Engineer: The binder covers a largely helical surface of a bacterial YgjP-like metallopeptidase domain-containing protein.

The target is: MPTLKYLPHYPPALVQQAQALFDSGELGALLRSKYPDGHDVQTDKALYQFVSALKQRHLKNAPLPAKVLYDNQQHPLKGTLGTNTTISRVQGGRLKSKSEIRIASLFRELPLPFLQMIVVHELAHLKVRDHDKAFYQLCCHMQPDYHQLEFDLRLWLNWREQRRN

The starting minibinder is: PPPPPKDEREEEFRRRVKEYALELLKENGVDESAFDEKLFEEIMDEYGFDDEGGYDDDFDAFAKGMAAFLFNLVLLARQ

Predicted structure:
Amino acid sequence: MPTLKYLPHYPPALVQQAQALFDSGELGALLRSKYPDGHDVQTDKALYQFVSALKQRHLKNAPLPAKVLYDNQQHPLKGTLGTNTTISRVQGGRLKSKSEIRIASLFRELPLPFLQMIVVHELAHLKVRDHDKAFYQLCCHMQPDYHQLEFDLRLWLNWREQRRN
Amino acid sequence: PPPPPKDEREEEFRRRVKEYALELLKENGVDESAFDEKLFEEIMDEYGFDDEGGYDDDFDAFAKGMAAFLFNLVLLARQ
């Protein structure tokens, strides 16, 4: 039985429960029941419009990104989960993070709430560099169920990898 | 001068999250013994309220969201 991936820093009791659900074979049915619908945000233009609308709704004073695009070479959890990530590439240096947001192209195929969750994550980095409590409070301000969505996305990726072997 | 009140908002947040989570259990016919105090404390340590963030207007919404997350984790454990 494969060990669950993508769950660093969650409480051990929670990881054990998630592992049991994964081993039972019921994870896919649970996730499909919670997240039955995809979305129509399929192009870089549509993604730019989606991101811009959320940014204007919640972060009016933050600079508008010059570019927003799907990126085939980006891992879905890049910058979210304690991977050795490109947060500094997105937000570091001379306004690079203010000029560009890249979303893993897998999110075209995922349910809309997961796309929204990762966009919220990237928008929060316009104001907060590190994944501290201030960062997650901003995410929850924009998306009150942010923590649930992040956890379920991590389970979804494990389920997806199981299906692909 | 006396020190500012230490972490009163953070403690109020933890109380509010627990209260809402127990209410969710009751509303869904789940016995209060299903509440996992250890899991609750670990989640609050990681994702607790930061009083300096300026999110006073979001306080109740954050507590409800966290309570819903904790409640769903309890339901996961019962699967």

How do they meet?

Analyst: Binder helices 2 and 3 cover a hydrophobic patch around target P11, L14 and F151, while the loop between them lies over target Q137 and H141. All structures and binding outcomes here are predictions from modeled complexes, not measurements.

Engineer: What about binder changes D58E/F69M? Loop residue D58 hydrogen-bonds to target H141, and F69 in helix 3 rests on target H147, Q148 and F151.

Analyst: Predicted binding is far weaker, with no reliable placement of the binder. Flexible methionine may be a poor substitute for a flat ring, though the changes aren't separated.

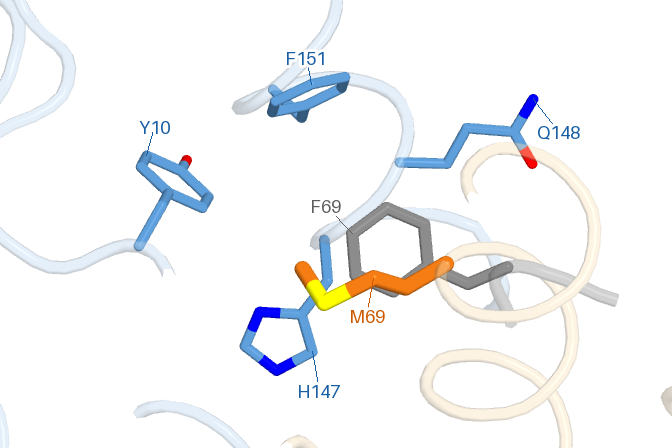
F69M near target H147, Q148 and F151, with the old side chain gray, the new one orange and target residues blue. Each close-up shows one of several predicted models, with close polar atoms joined by dashes; the text counts only contacts that most of the models share.

Engineer: And E42K/D50Y/M66K/L73V? E42 touches target P11, D50 meets K133 and Q137, M66 meets H147, and L73 lies against L14 and F151.

Analyst: Computed binding drops sharply, and no dependable complex emerges. Charging M66 and shortening L73 could both spoil hydrophobic packing.

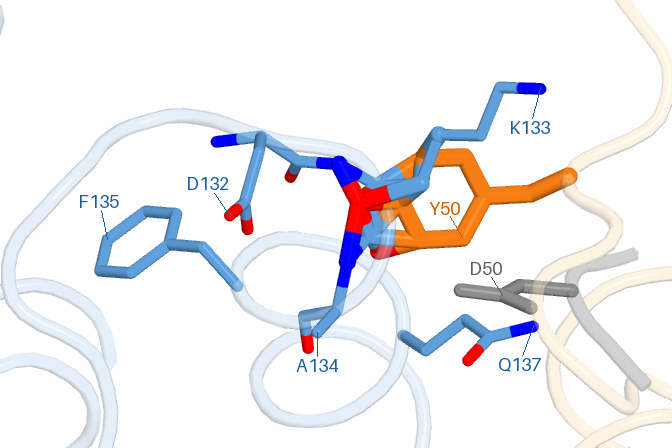
D50Y beside target K133, A134 and Q137.

Engineer: How does F49Y/D58Q/G65N/L76F fare? F49 grazes target Q137, D58 bonds to H141, G65 skims P144, and L76 in helix 3 contacts L21 and F151.

Analyst: It is predicted to be beneficial and becomes the parent. F76 reaches target Q17, A18 and L155 as well as L21 and F151. Y49 settles against Q137, and Q58 keeps the hydrogen bond. The larger ring at 76 plausibly fills the hydrophobic patch better, but no change is isolated.

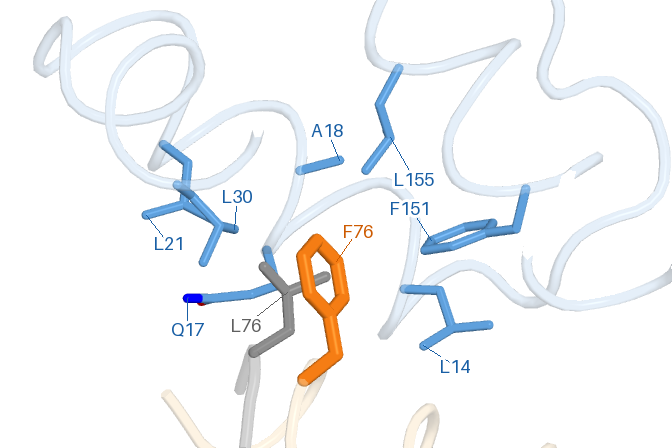
L76F among target Q17, A18, L21, F151 and L155.

Engineer: What of E10I/F69R? Binder E10, in helix 1, forms a salt bridge with target K133, and F69 lies on H147 and Q148.

Analyst: This is expected to reduce affinity greatly, leaving the binding mode uncertain. Isoleucine cannot form the salt bridge, and arginine probably brings charge where a ring fits better.

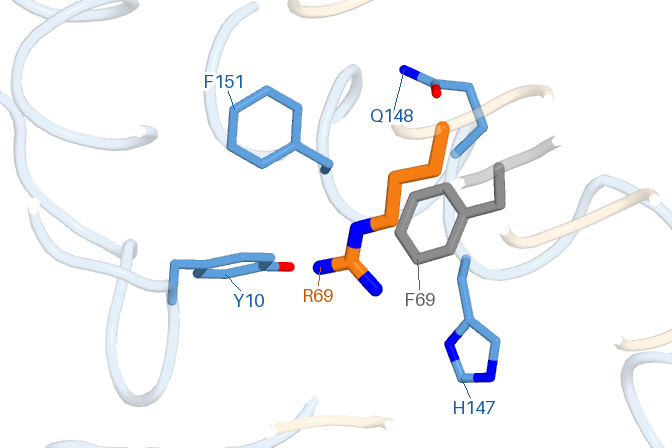
F69R near target Y10, H147, Q148 and F151.

Engineer: And M44Q/D45G in helix 2, where both residues only brush target K133?

Analyst: Predicted binding is weaker. Both remain marginal, while binder E10 loses its salt bridge and M66 leaves target H147. The effect may be indirect, since glycine tends to destabilize helices.

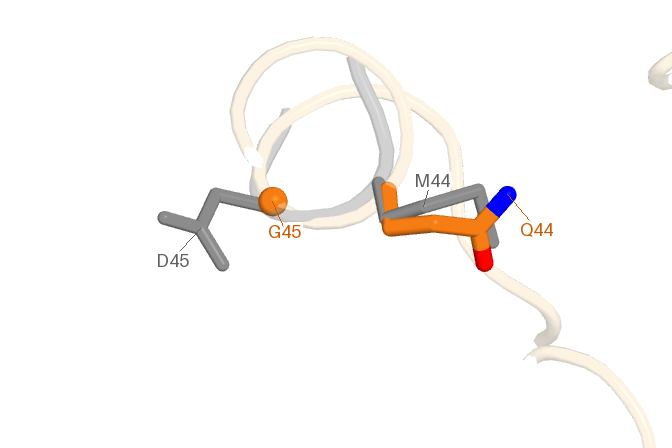
M44Q/D45G, with no target residue close enough to show.

Engineer: Suppose the design is M44Q/Y55Q. M44 skims target K133, and Y55 in the loop covers Q137 and H141.

Analyst: That is computed to be unfavorable. Q55 makes only glancing contact, suggesting that a ring matters there. However, M44Q appears in both this design and the previous one, so it may contribute.

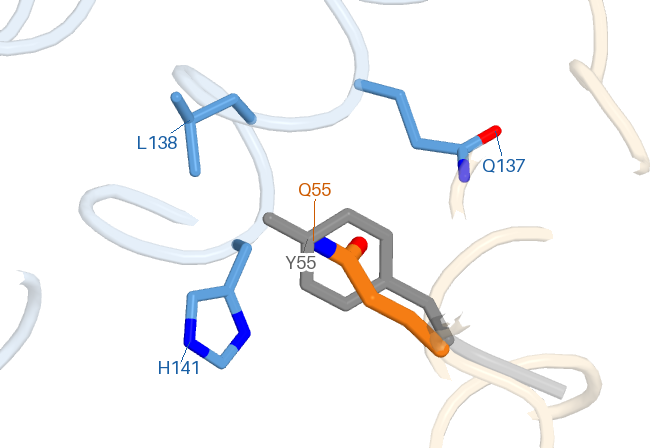
Y55Q beside target Q137, L138 and H141.

Engineer: What about F35V/L70I, in a loop and helix 3? Neither residue has lasting contact with the target.

Analyst: The pair is predicted to be neutral. The replacements also stay off the interface, and remaining hydrophobic may be enough.

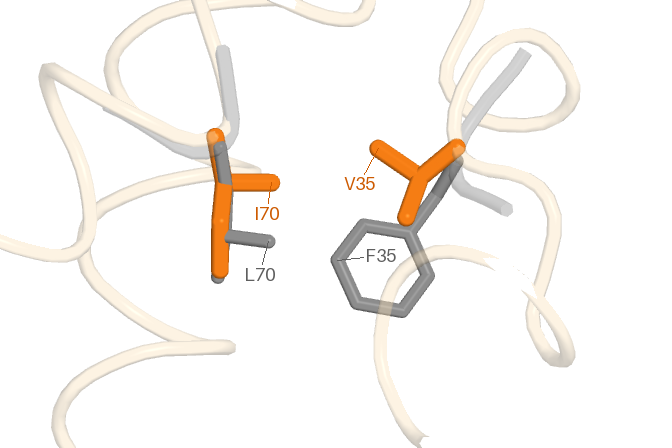
F35V/L70I, with no target residue near enough to draw.

Engineer: Consider G53A/Q58L/F62S/N65Y. G53 grazes target Q137, Q58 bonds to H141, F62 in helix 3 sits on Q137, C140 and H141, and N65 skims P144.

Analyst: Computed binding falls steeply, with no trustworthy pose. Serine cannot cover what F62 does, and leucine's side chain cannot hydrogen-bond; either could matter.

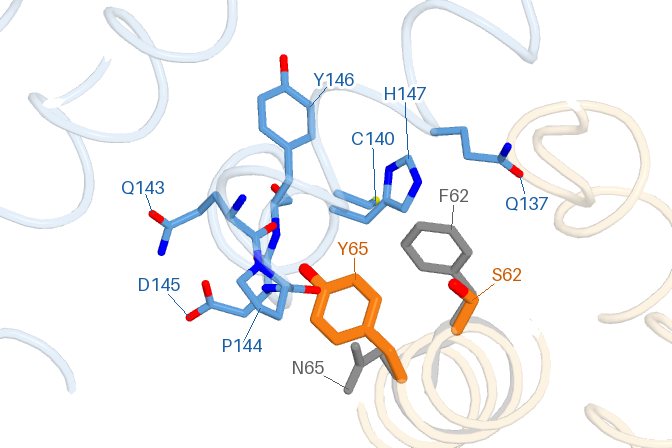
F62S/N65Y overlaid on the parent's pose, near target Q137, C140 and P144.

Engineer: And E42L/Y47N/Y49F/D50G? E42 brushes target P11, Y47 in helix 2 contacts Y136 and H147, Y49 meets Q137, and D50 touches K133 and A134 with a backbone hydrogen bond to Q137.

Analyst: It is predicted to be strongly deleterious. L42 gains packing on target P11, F49 stays on Q137, and N47 hydrogen-bonds to H147. But N47 leaves Y136, and G50 loses the Q137 bond. The smaller side chains likely give up more than the new contacts repay.

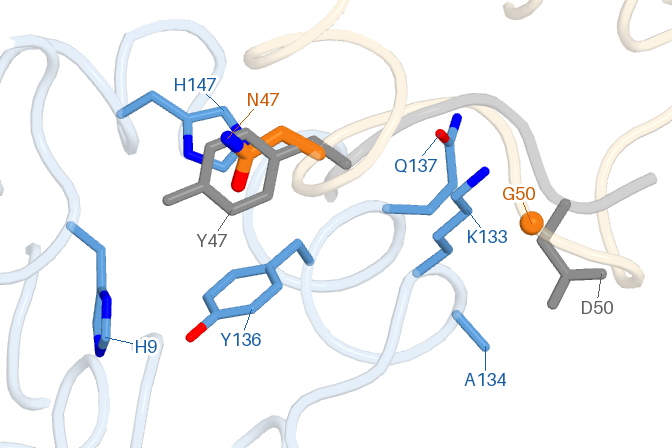
Y47N/D50G near target K133, Y136, Q137 and H147.

Engineer: How about E42A/Y49A/D50N/L73W? The first three lie by target P11, Q137 and K133 respectively, and L73 rests on L14 and F151.

Analyst: Predicted binding is much weaker, and the binder's position is unresolved. Tryptophan may crowd leucine's space, while alanine removes the ring beside target Q137.

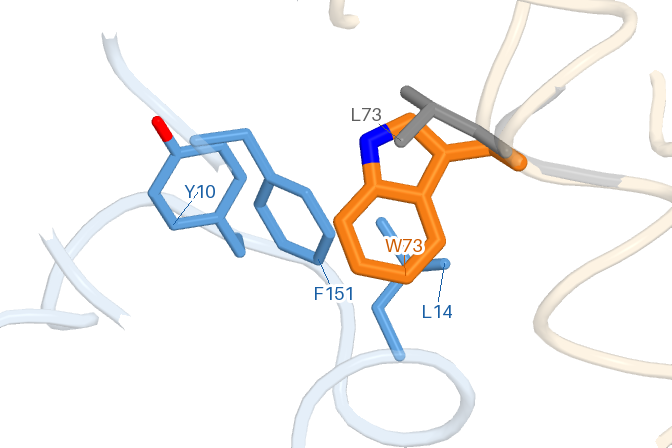
L73W overlaid on the parent's pose, near target Y10, L14 and F151.

Engineer: What happens with E46Q/Y55D/Q58N/L73N? E46 skims target H9 and K133, Y55 and Q58 both engage H141, and L73 meets L14 and F151.

Analyst: Computed binding goes down. D55 leaves target Q137 and scarcely reaches H141, whose backbone now bonds to N58. N73 keeps leucine's neighbors, but binder F76 loses target F151. Polar groups probably suit positions 55 and 73 poorly.

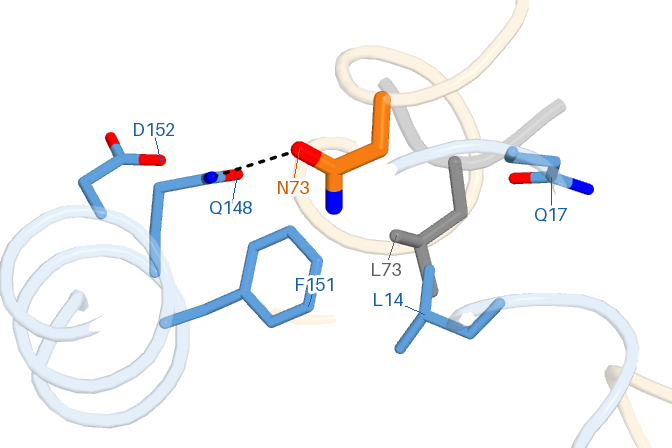
L73N near target L14 and F151, with the parent overlaid on the new pose.

Engineer: And E46K/F62G/F76M/A77E? E46 grazes target H9 and K133, F62 covers Q137, C140 and H141, F76 fills the patch around L21 and F151, and A77 brushes A13, L14 and Q17.

Analyst: The set is computed to be highly unfavorable, without a credible complex. Losing both rings likely strips away packing, and E77 would put charge beside hydrophobic target L14.

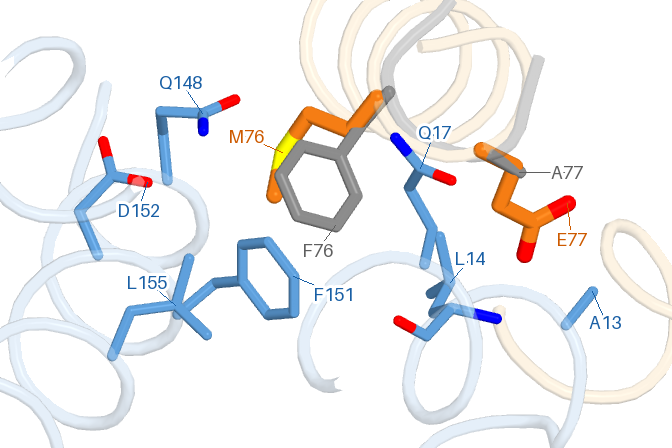
F76M/A77E overlaid on the parent's pose, near target L14, Q17 and F151.

Engineer: What about Y49H/Q58E? Y49 leans on target Q137, and Q58 hydrogen-bonds to H141.

Analyst: Predicted binding is essentially unchanged. H49 still meets target Q137, while E58 loses the bond and binder E10 loses its salt bridge, so neither interaction seems essential. Tolerance of E58 also points toward F69M as the trouble in the first design.

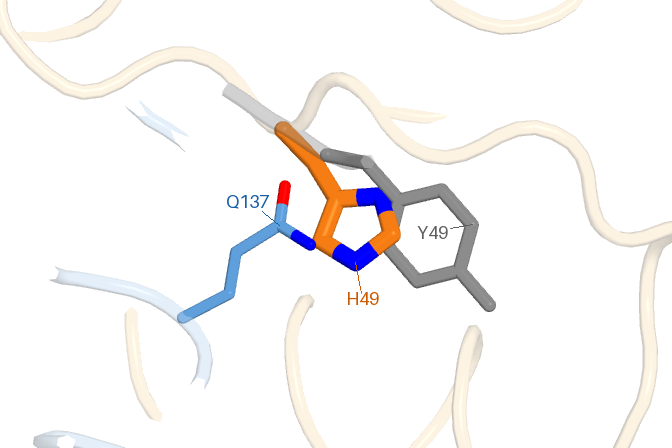
Y49H beside target Q137.

Engineer: And Y55F/A77L? Y55 lies on target Q137 and H141, and A77, late in helix 3, just brushes A13, L14 and Q17.

Analyst: This is expected to enhance affinity, and it becomes the parent. F55 adds target L138, L77 fits against A13, L14 and Q17, and binder F76 gains a backbone hydrogen bond to Q17. Closer nonpolar packing at either site could explain the gain.

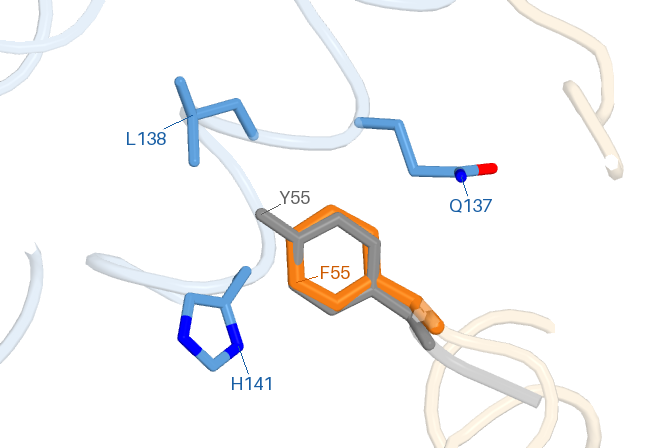
Y55F against target Q137, L138 and H141.

Engineer: Take E10D/F62V/F69I/F76L. Binder E10 pairs with target K133, F62 covers C140 and H141, F69 meets H147 and Q148, and F76 spans Q17 to F151.

Analyst: Computed binding plunges, and no pose is convincing. The aliphatic replacements stay hydrophobic, which suggests that ring size and shape matter in at least one of these places.

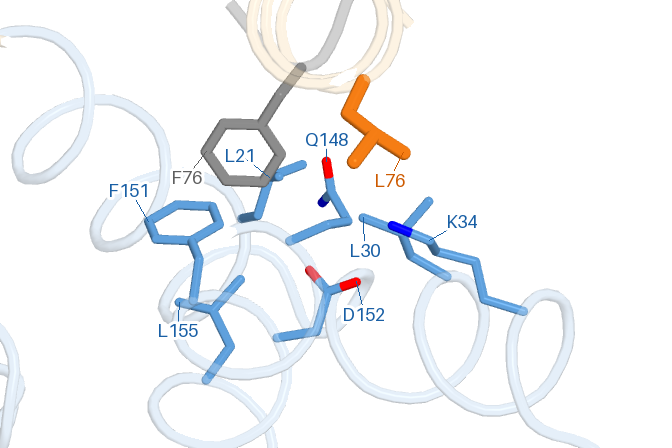
F76L overlaid on the parent's pose, near target L21, L30, F151 and L155.

Engineer: What of A21T/Y47F/Q58D/L77A? Binder A21, in helix 1, is off the interface. Y47 touches target Y136 and H147, Q58 bonds to H141, and L77 meets A13, L14 and Q17.

Analyst: It is predicted to be neutral. T21 stays clear, F47 trades target Y136 for Y10, D58 keeps the bond, and A77 makes only light contact. That hints that F55 matters more than L77, though other changes could compensate.

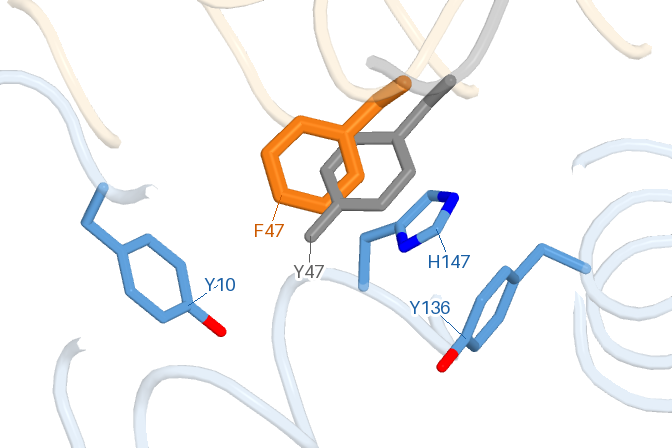
Y47F among target Y10, Y136 and H147.

Engineer: Which design comes out best?

Analyst: The one carrying F49Y/Y55F/D58Q/G65N/L76F/A77L. Its predicted binding is far stronger than the starting design's, and its modeled interface is confident.

Its sequence is: PPPPPKDEREEEFRRRVKEYALELLKENGVDESAFDEKLFEEIMDEYGYDDEGGFDDQFDAFAKNMAAFLFNLVLFLRQ

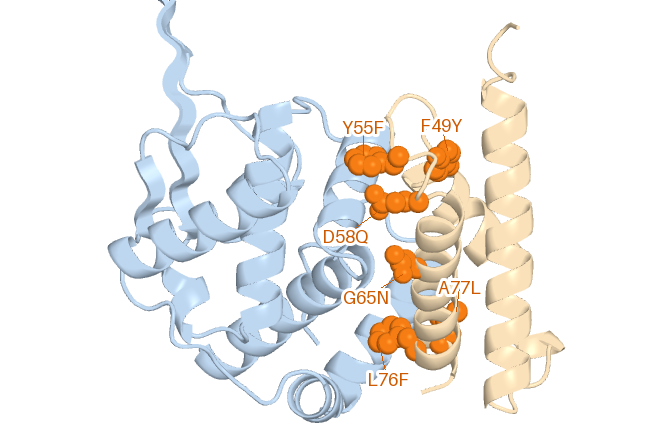
The final complex, with the target pale blue, the binder pale orange and side chains that differ from the start as orange spheres.

Engineer: So what does this target want from a binder?

Analyst: The predictions favor broad aromatic packing: binder F55 and F62 around target Q137 and H141, F69 on H147 and Q148, and F76 in the patch around L21, F151 and L155. They favor leucine at binder 73, against target L14 and F151, and rings at 47 and 49. Binder D50 is worth keeping beside target K133 and Q137, while 58 accepts several polar side chains and 77 takes leucine or alanine.

Most of this is inferred from combined changes. With that caution, the predictions argue against shrinking those rings, placing polar or charged groups at binder 55, 66, 69 or 73, and putting glycine into helix 2.